The target was a PAAR repeat-containing protein from Burkholderiaceae, possibly a single domain of it.

Target sequence: MMVRQVIVVGDTLAPHGGTVVTGSNTDIVDGKPISRKGDTVECSEHGTQTISEGDGTGMISGSPVALHGHRVTCGCTLVSRNATLSMP

Starting nanobody (VHH) sequence: EVQLVESGGGLVQAGGSLRLSCAASGFTFSDYQMGWYRQAPGKQRVVVASIFTSGFTGYPDSVKGRFTISRDNAKNTVYLQMNSLKPEDTAVYYCAKVWYEGGREQYHWGQGTQVTVSS

The two are predicted to dock like this:
């Protein structure tokens, strides 16, 4: 079974570029925190933005897990660059 | 004080199964990711299963479909069901509490349980 890739700190944004800045202190993939709706990103074009979407079937500390393709407040999309672990 | 105590290891023939248990105490168990790791002699300790606070699980390709991690938050216990065991699975297996702090992944390790798979 394949699951959509989770977003972690250090992942990028499209189309303008940038980086995911914050994530969970308790859920880690490939040494990096998993990010959720409400976490902070830096968009190269729009500056500091917030992840505005998440998958409600996967909650971390009450916030939906962010997945590849989810949007941030400026309209950019999150791009996953990992993983060494695969979700079932 | 955080304590993790593994059990259930032993000697098993190839193709066999084992179920490992890890009893946790000293922290709010349901708030943390847990994992199973293994270390063969002369090799690095590597992850074989992760279970996240969301309930999601993750596995490397080498064990995917054979190993299953689960947790029982009411019992503060994490499990590893290992099926279709191979001699290459021989290692000391460690339970870990995993979190992120100071810009780095952090671990608290159990003492480990030996799993030996004979051909």
């Amino acid at each position: 079974m394949m699951v959509r890739q989770v977003i972690v700190v250090g992942d990028t944004l499209a189309p303008h570029g940038g980086t995911v800045v914050t994530g969970s202190n308790t859920d880690i993939v490939d040494g990096k925190p998993i990010s959720r709706k409400g976490d902070t990103v830096e968009c190269s074009e729009h500056g500091t933005q917030t992840i505005s979407e998440g998958d409600g079937t996967g909650m971390i500390s009450g916030s939906p897990v962010a997945l590849h393709g989810h949007r941030v407040t400026c309209g950019c999309t999150l791009v996953s660059r990992n993983a060494t672990l695969s979700m079932p | 004080e955080v304590q993790l105590v593994e059990s259930g290891g032993g000697l098993v023939q190839a193709g066999g199964s084992l179920r490992l248990s890890c009893a946790a105490s000293g922290f709010t168990f349901s708030d943390y990711q847990m994992g199973w790791y293994r270390q063969a002699p002369g090799k690095q300790r590597v992850v074989v299963a992760s279970i996240f606070t969301s309930g999601f699980t993750g596995y490397p390709d080498s064990v995917k479909g054979r190993f299953t991690i689960s947790r029982d938050n009411a019992k503060n216990t994490v499990y590893l069901q290992m099926n279709s065991l191979k001699p290459e699975d021989t290692a000391v297996y460690y339970c870990a509490k995993v979190w992120y702090e100071g810009g780095r992944e952090q671990y608290h390790w159990g003492q480990g349980t030996q799993v030996t798979v004979s051909s």

The site consisted mostly of loops. The binder's CDR1 and CDR3 met the target stretch from N25 to I34, while CDR2 reached from there to target G58 and I60 and to the strand carrying target S86 and M87. All structures and binding outcomes here came from prediction, not measurement. Each step mutated the best design so far, called the parent.

## Step 1: G58P

Binder G58, in CDR2, only grazed target L85 and S86. G58P lowered predicted affinity and was dropped. The variant could not be placed reliably; proline may have restricted the backbone beside the target strand.

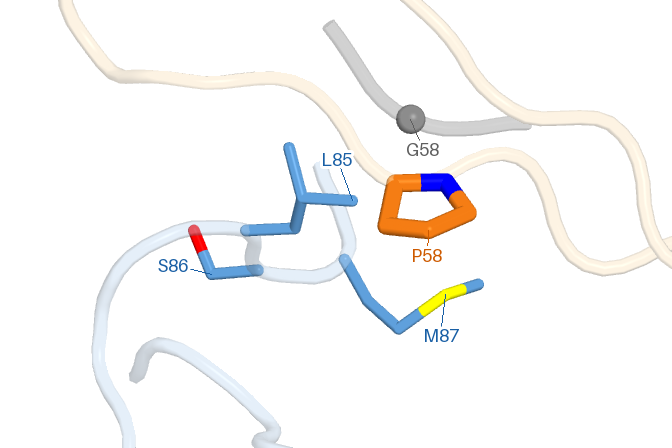
G58P near target L85, S86 and M87, with the old side chain gray, the new one orange and target residues blue. In every panel, a dashed line is a polar contact in that particular model; the description keeps to bonds found in a majority of the models.

## Step 2: F52L

F52, in CDR2, rested against target D27, V29, I34 and M87. F52L was predicted to boost binding and became the parent.

Leucine touched target D27 and L85, and binder F56 also reached target L85. The backbone pairing with target S86 moved from binder Y59 to binder T57, while binder K64 lost its hydrogen bond to that serine and binder V98 left target I28. The gain may have come from this resettling of CDR2 more than from leucine's own contacts.

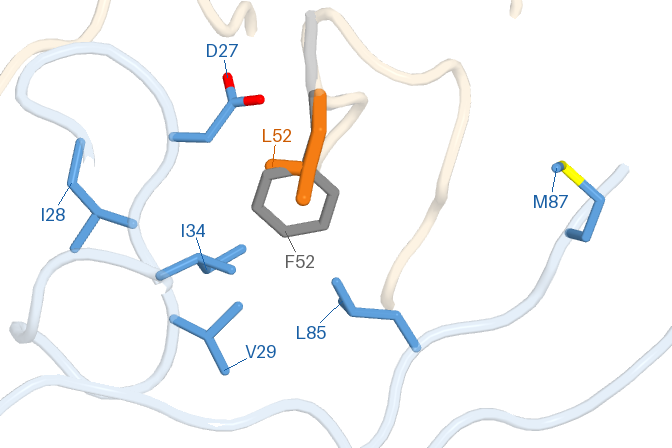
F52L among target D27, V29, I34, L85 and M87.

## Step 3: E105K

E105, in CDR3, lay against target I28 and G31. The charge reversal E105K was computed to be highly unfavorable and was rejected. No dependable pose emerged, though repulsion from nearby target K32 is one possible cause.

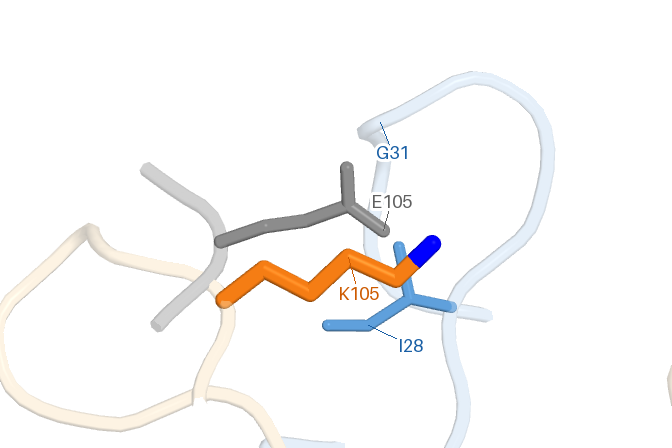
E105K beside target I28 and G31.

## Step 4: Y100W

Y100, in CDR3, shared a backbone hydrogen bond with target N25 and covered target N25, I28 and P33. Y100W left predicted affinity about the same, so the parent stayed.

Tryptophan kept those contacts, but binder Q33 lost its backbone bond to target T26, and binder E105 left target G31. The larger ring apparently offered no net benefit.

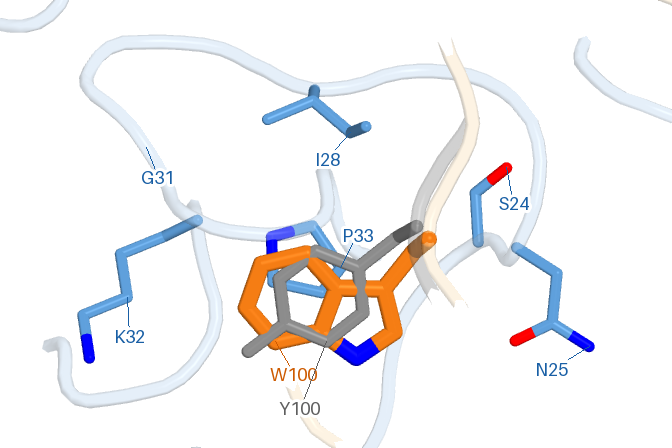
Y100W with target N25, I28 and P33.

## Step 5: S54T

In the parent, S54 of CDR2 touched target G58. Predicted affinity was higher with S54T, which was carried forward.

Threonine reached target I60 as well, and binder F56 picked up target T57. The added methyl group probably supplied nonpolar contact while keeping the side chain compact.

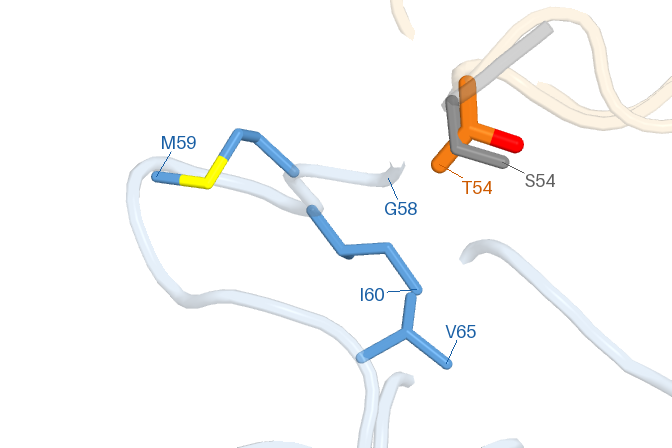
S54T beside target G58, M59 and I60.

## Step 6: G55L/F56S

In CDR2, G55 brushed target S86 and P88, and F56 lay across target T57, G58, L85 and M87. G55L/F56S was predicted to destabilize the complex greatly and was discarded.

Leucine found no stable contact, and serine only skimmed target L85 and M87. Binder T57 lost its backbone bond to target S86, and binder Q33 its packing against target I28. Removing the ring from a hydrophobic patch was a likely cause, but neither mutation was tested alone.

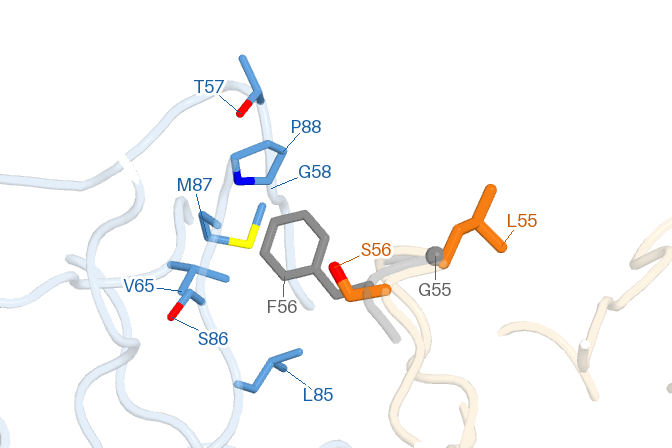
G55L/F56S with target T57, G58 and L85 through P88.

## Step 7: T54L

Binder T54 sat against target G58 and I60. T54L was predicted to diminish binding sharply, so threonine stayed. There was no trustworthy pose. Since serine and threonine both fitted, leucine may have been too bulky, or the hydroxyl may have mattered.

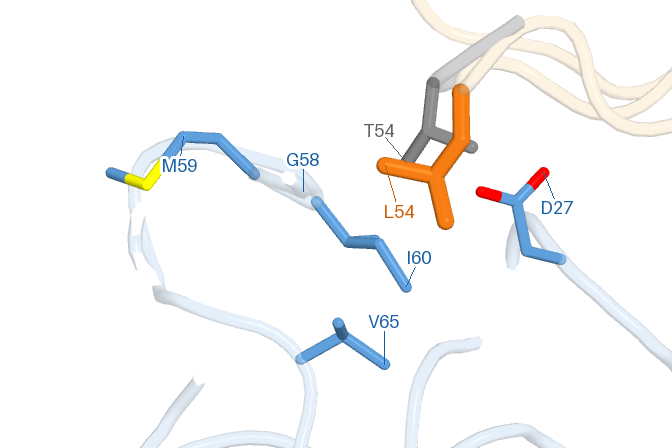
T54L near target D27, G58 and I60.

## Step 8: T53Y/G55M

T53, in CDR2, nestled against target D27 and hydrogen-bonded to it through both backbone and side chain; binder G55 lightly touched target S86 and P88. T53Y/G55M was predicted to be very damaging and was not kept.

Its placement was uncertain. Tyrosine probably could not reproduce threonine's short reach to the carboxylate, although methionine may have contributed.

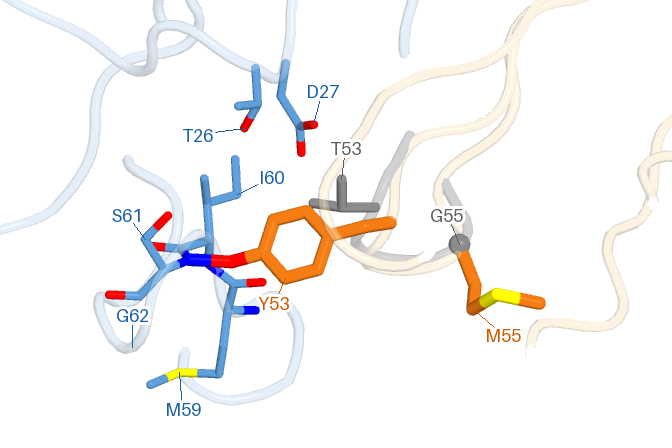
T53Y/G55M with target T26, D27, M59 and I60.

## Step 9: Q33K/Y100M

Q33, in CDR1, paired backbones with target T26, leaned on target I28 and hydrogen-bonded to its backbone. Binder Y100 covered target N25, I28 and P33. With Q33K/Y100M, predicted affinity was far lower, and the parent stood.

No reliable complex was obtained. Lysine may have put a charge where a neutral amide fitted, but this step alone could not separate the mutations.

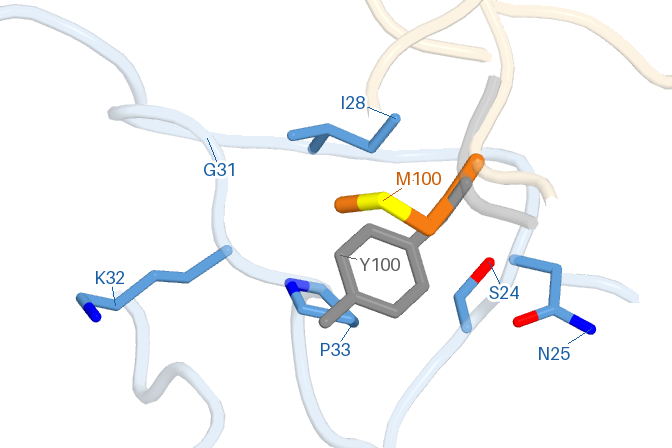
Y100M, from Q33K/Y100M, near target N25, I28 and P33.

## Step 10: L52F/E105L

Binder L52 contacted target D27 and L85, and binder E105 met target I28 and G31. L52F/E105L, which restored the original residue at 52, was predicted to stabilize the complex. Both mutations were kept.

Phenylalanine regained target V29 and I34 while holding D27 and L85. Binder L105 touched target I28, and binder Q33 added contact with target D27. Leucine plausibly suited the target's isoleucine better than glutamate did, and the ring may have fitted better in this background than at the start. Neither could be credited alone.

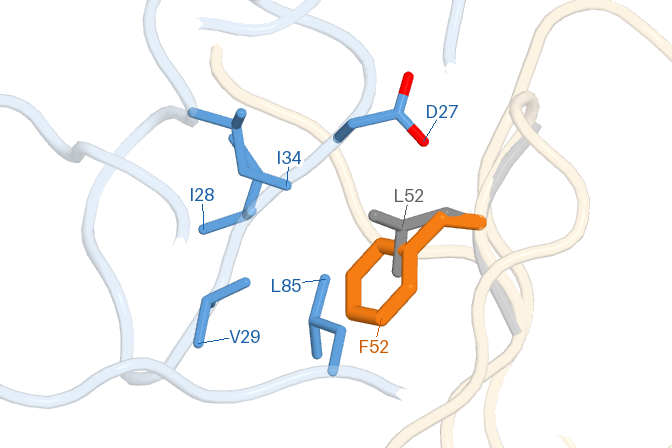
L52F, from L52F/E105L, among target D27, V29, I34 and L85.

## Step 11: V98K

V98, in CDR3, made only marginal contact with target T26. V98K was computed to be strongly unfavorable and was set aside. Lysine did reach target I28, so the contacts did not explain the loss; partly burying a charge might have.

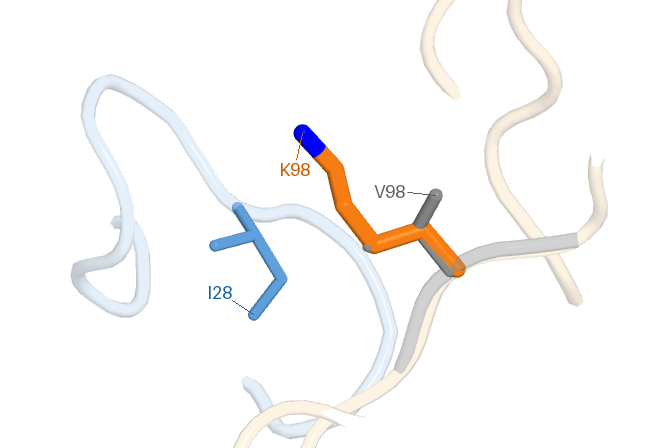
V98K beside target I28.

## Step 12: D31T

D31, in CDR1, scarcely reached target T26. D31T was predicted to be tolerated, with essentially no change, and was not adopted. Threonine made the same faint contact, consistent with a peripheral position.

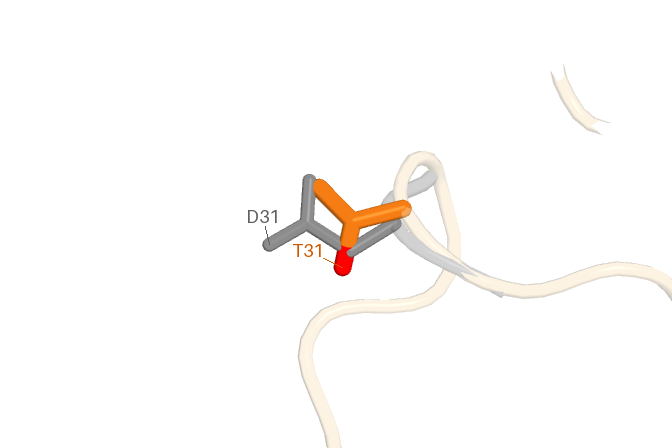
D31T, with no target residue close enough to be drawn.

## Step 13: Y100M

Binder Y100 still held its backbone bond to target N25 and lay over target N25, I28 and P33. Y100M alone was predicted to be advantageous and entered the parent.

Methionine made the same contacts, leaving the gain unexplained, though a flexible chain may have fitted more closely than either ring. The result pointed to Q33K as the likely problem in step 9, albeit on a different parent.

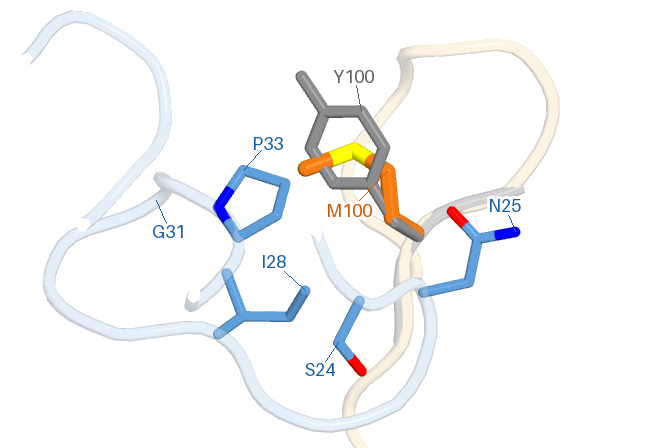
Y100M with target N25, I28 and P33.

## Step 14: Q33T/T57K

Binder Q33 engaged target T26, D27 and I28, while binder T57, in CDR2, paired backbones with target S86. Predicted affinity fell steeply with Q33T/T57K, and the pair was dropped.

The binding mode was unresolved. Threonine may have been too short to reach the backbone of target I28, but an effect of lysine could not be excluded.

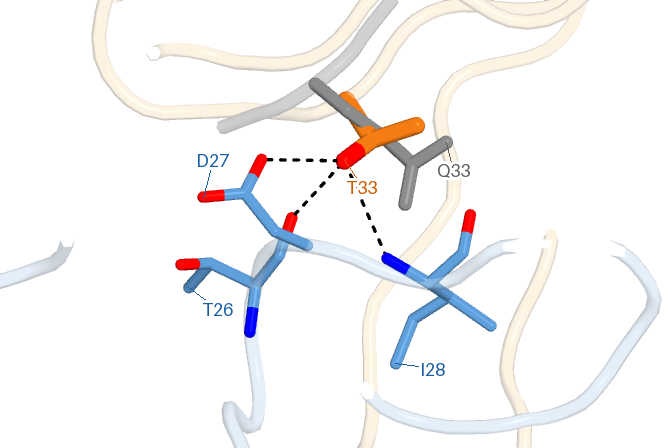
Q33T, from Q33T/T57K, beside target T26, D27 and I28.

## Step 15: F52P

Binder F52 bridged target D27, V29, I34 and L85. F52P was predicted to be severely damaging, so phenylalanine remained. No credible pose was found. Unlike leucine or phenylalanine, proline offers little reach and no backbone NH, and it may have distorted CDR2.

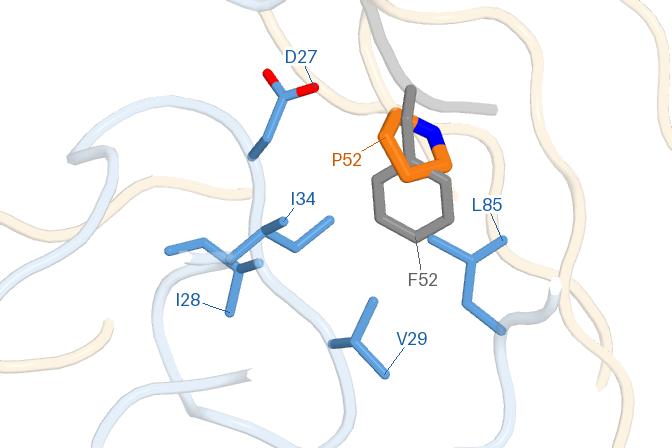
F52P among target D27, V29, I34 and L85.

## Step 16: Q33N/F56L

Binder Q33 lay along target T26 to I28, and binder F56 by now touched target R4, V6, T57, G58, V65, L85 and M87. Q33N/F56L was predicted to diminish binding greatly and was rejected.

The variant had no well-defined position. A shorter amide could have missed its hydrogen bond, leucine could have underfilled the patch, or both.

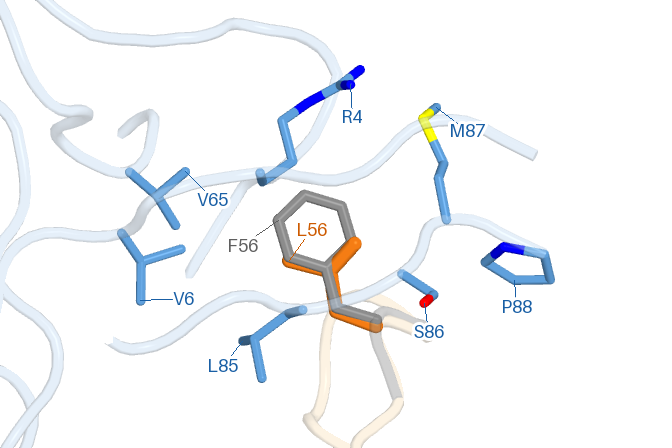
F56L, from Q33N/F56L, laid onto the parent's pose near target R4, V6, V65, L85 and M87.

## Step 17: Q33L

Binder Q33 bonded to the backbones of target T26 and I28 and pressed against target D27 and I28. Q33L gave far lower predicted affinity, and the parent was retained.

No reliable pose was available. Leucine's side chain cannot hydrogen-bond, and together with the lysine, threonine and asparagine variants, this suggested that both glutamine's length and its amide mattered.

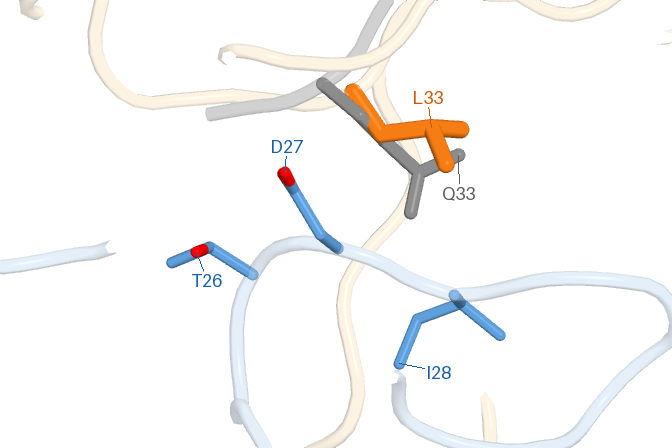
Q33L beside target T26, D27 and I28.

## Final design

The best design came from step 13. It differed from the start by S54T/Y100M/E105L and had far higher predicted affinity, with a confidently modelled interface.

Final sequence: EVQLVESGGGLVQAGGSLRLSCAASGFTFSDYQMGWYRQAPGKQRVVVASIFTTGFTGYPDSVKGRFTISRDNAKNTVYLQMNSLKPEDTAVYYCAKVWMEGGRLQYHWGQGTQVTVSS

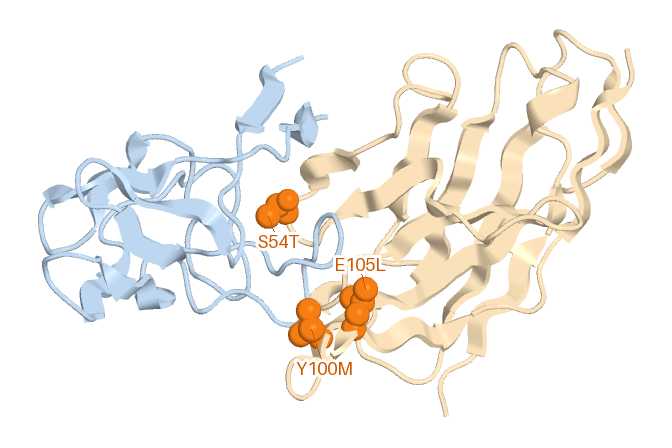
The final complex, with the target pale blue, the binder pale orange and the S54T/Y100M/E105L side chains as orange spheres.

The predictions favored a binder that combined hydrogen bonds with nonpolar packing. Binder Q33 bonded to the backbones of target T26 and I28, and binder T53 to target D27. Binder T57 and M100 added backbone pairing with target S86 and N25, respectively.

Around these bonds, they favored phenylalanine at binder 56, on the patch including target V6, V65, L85 and M87, and compact threonine at 54, against target G58 to I60. Position 52 suited phenylalanine or leucine. Near target I28, methionine at 100 outranked tyrosine, and leucine at 105 was favorable as part of a pair.

The predictions argued against lysine at binder 98 or 105, proline at 52 or 58, leucine at 54, and every tested replacement of Q33. Shrinking binder F56 or enlarging T53 or G55 also looked unfavorable, although that evidence came only from paired mutations.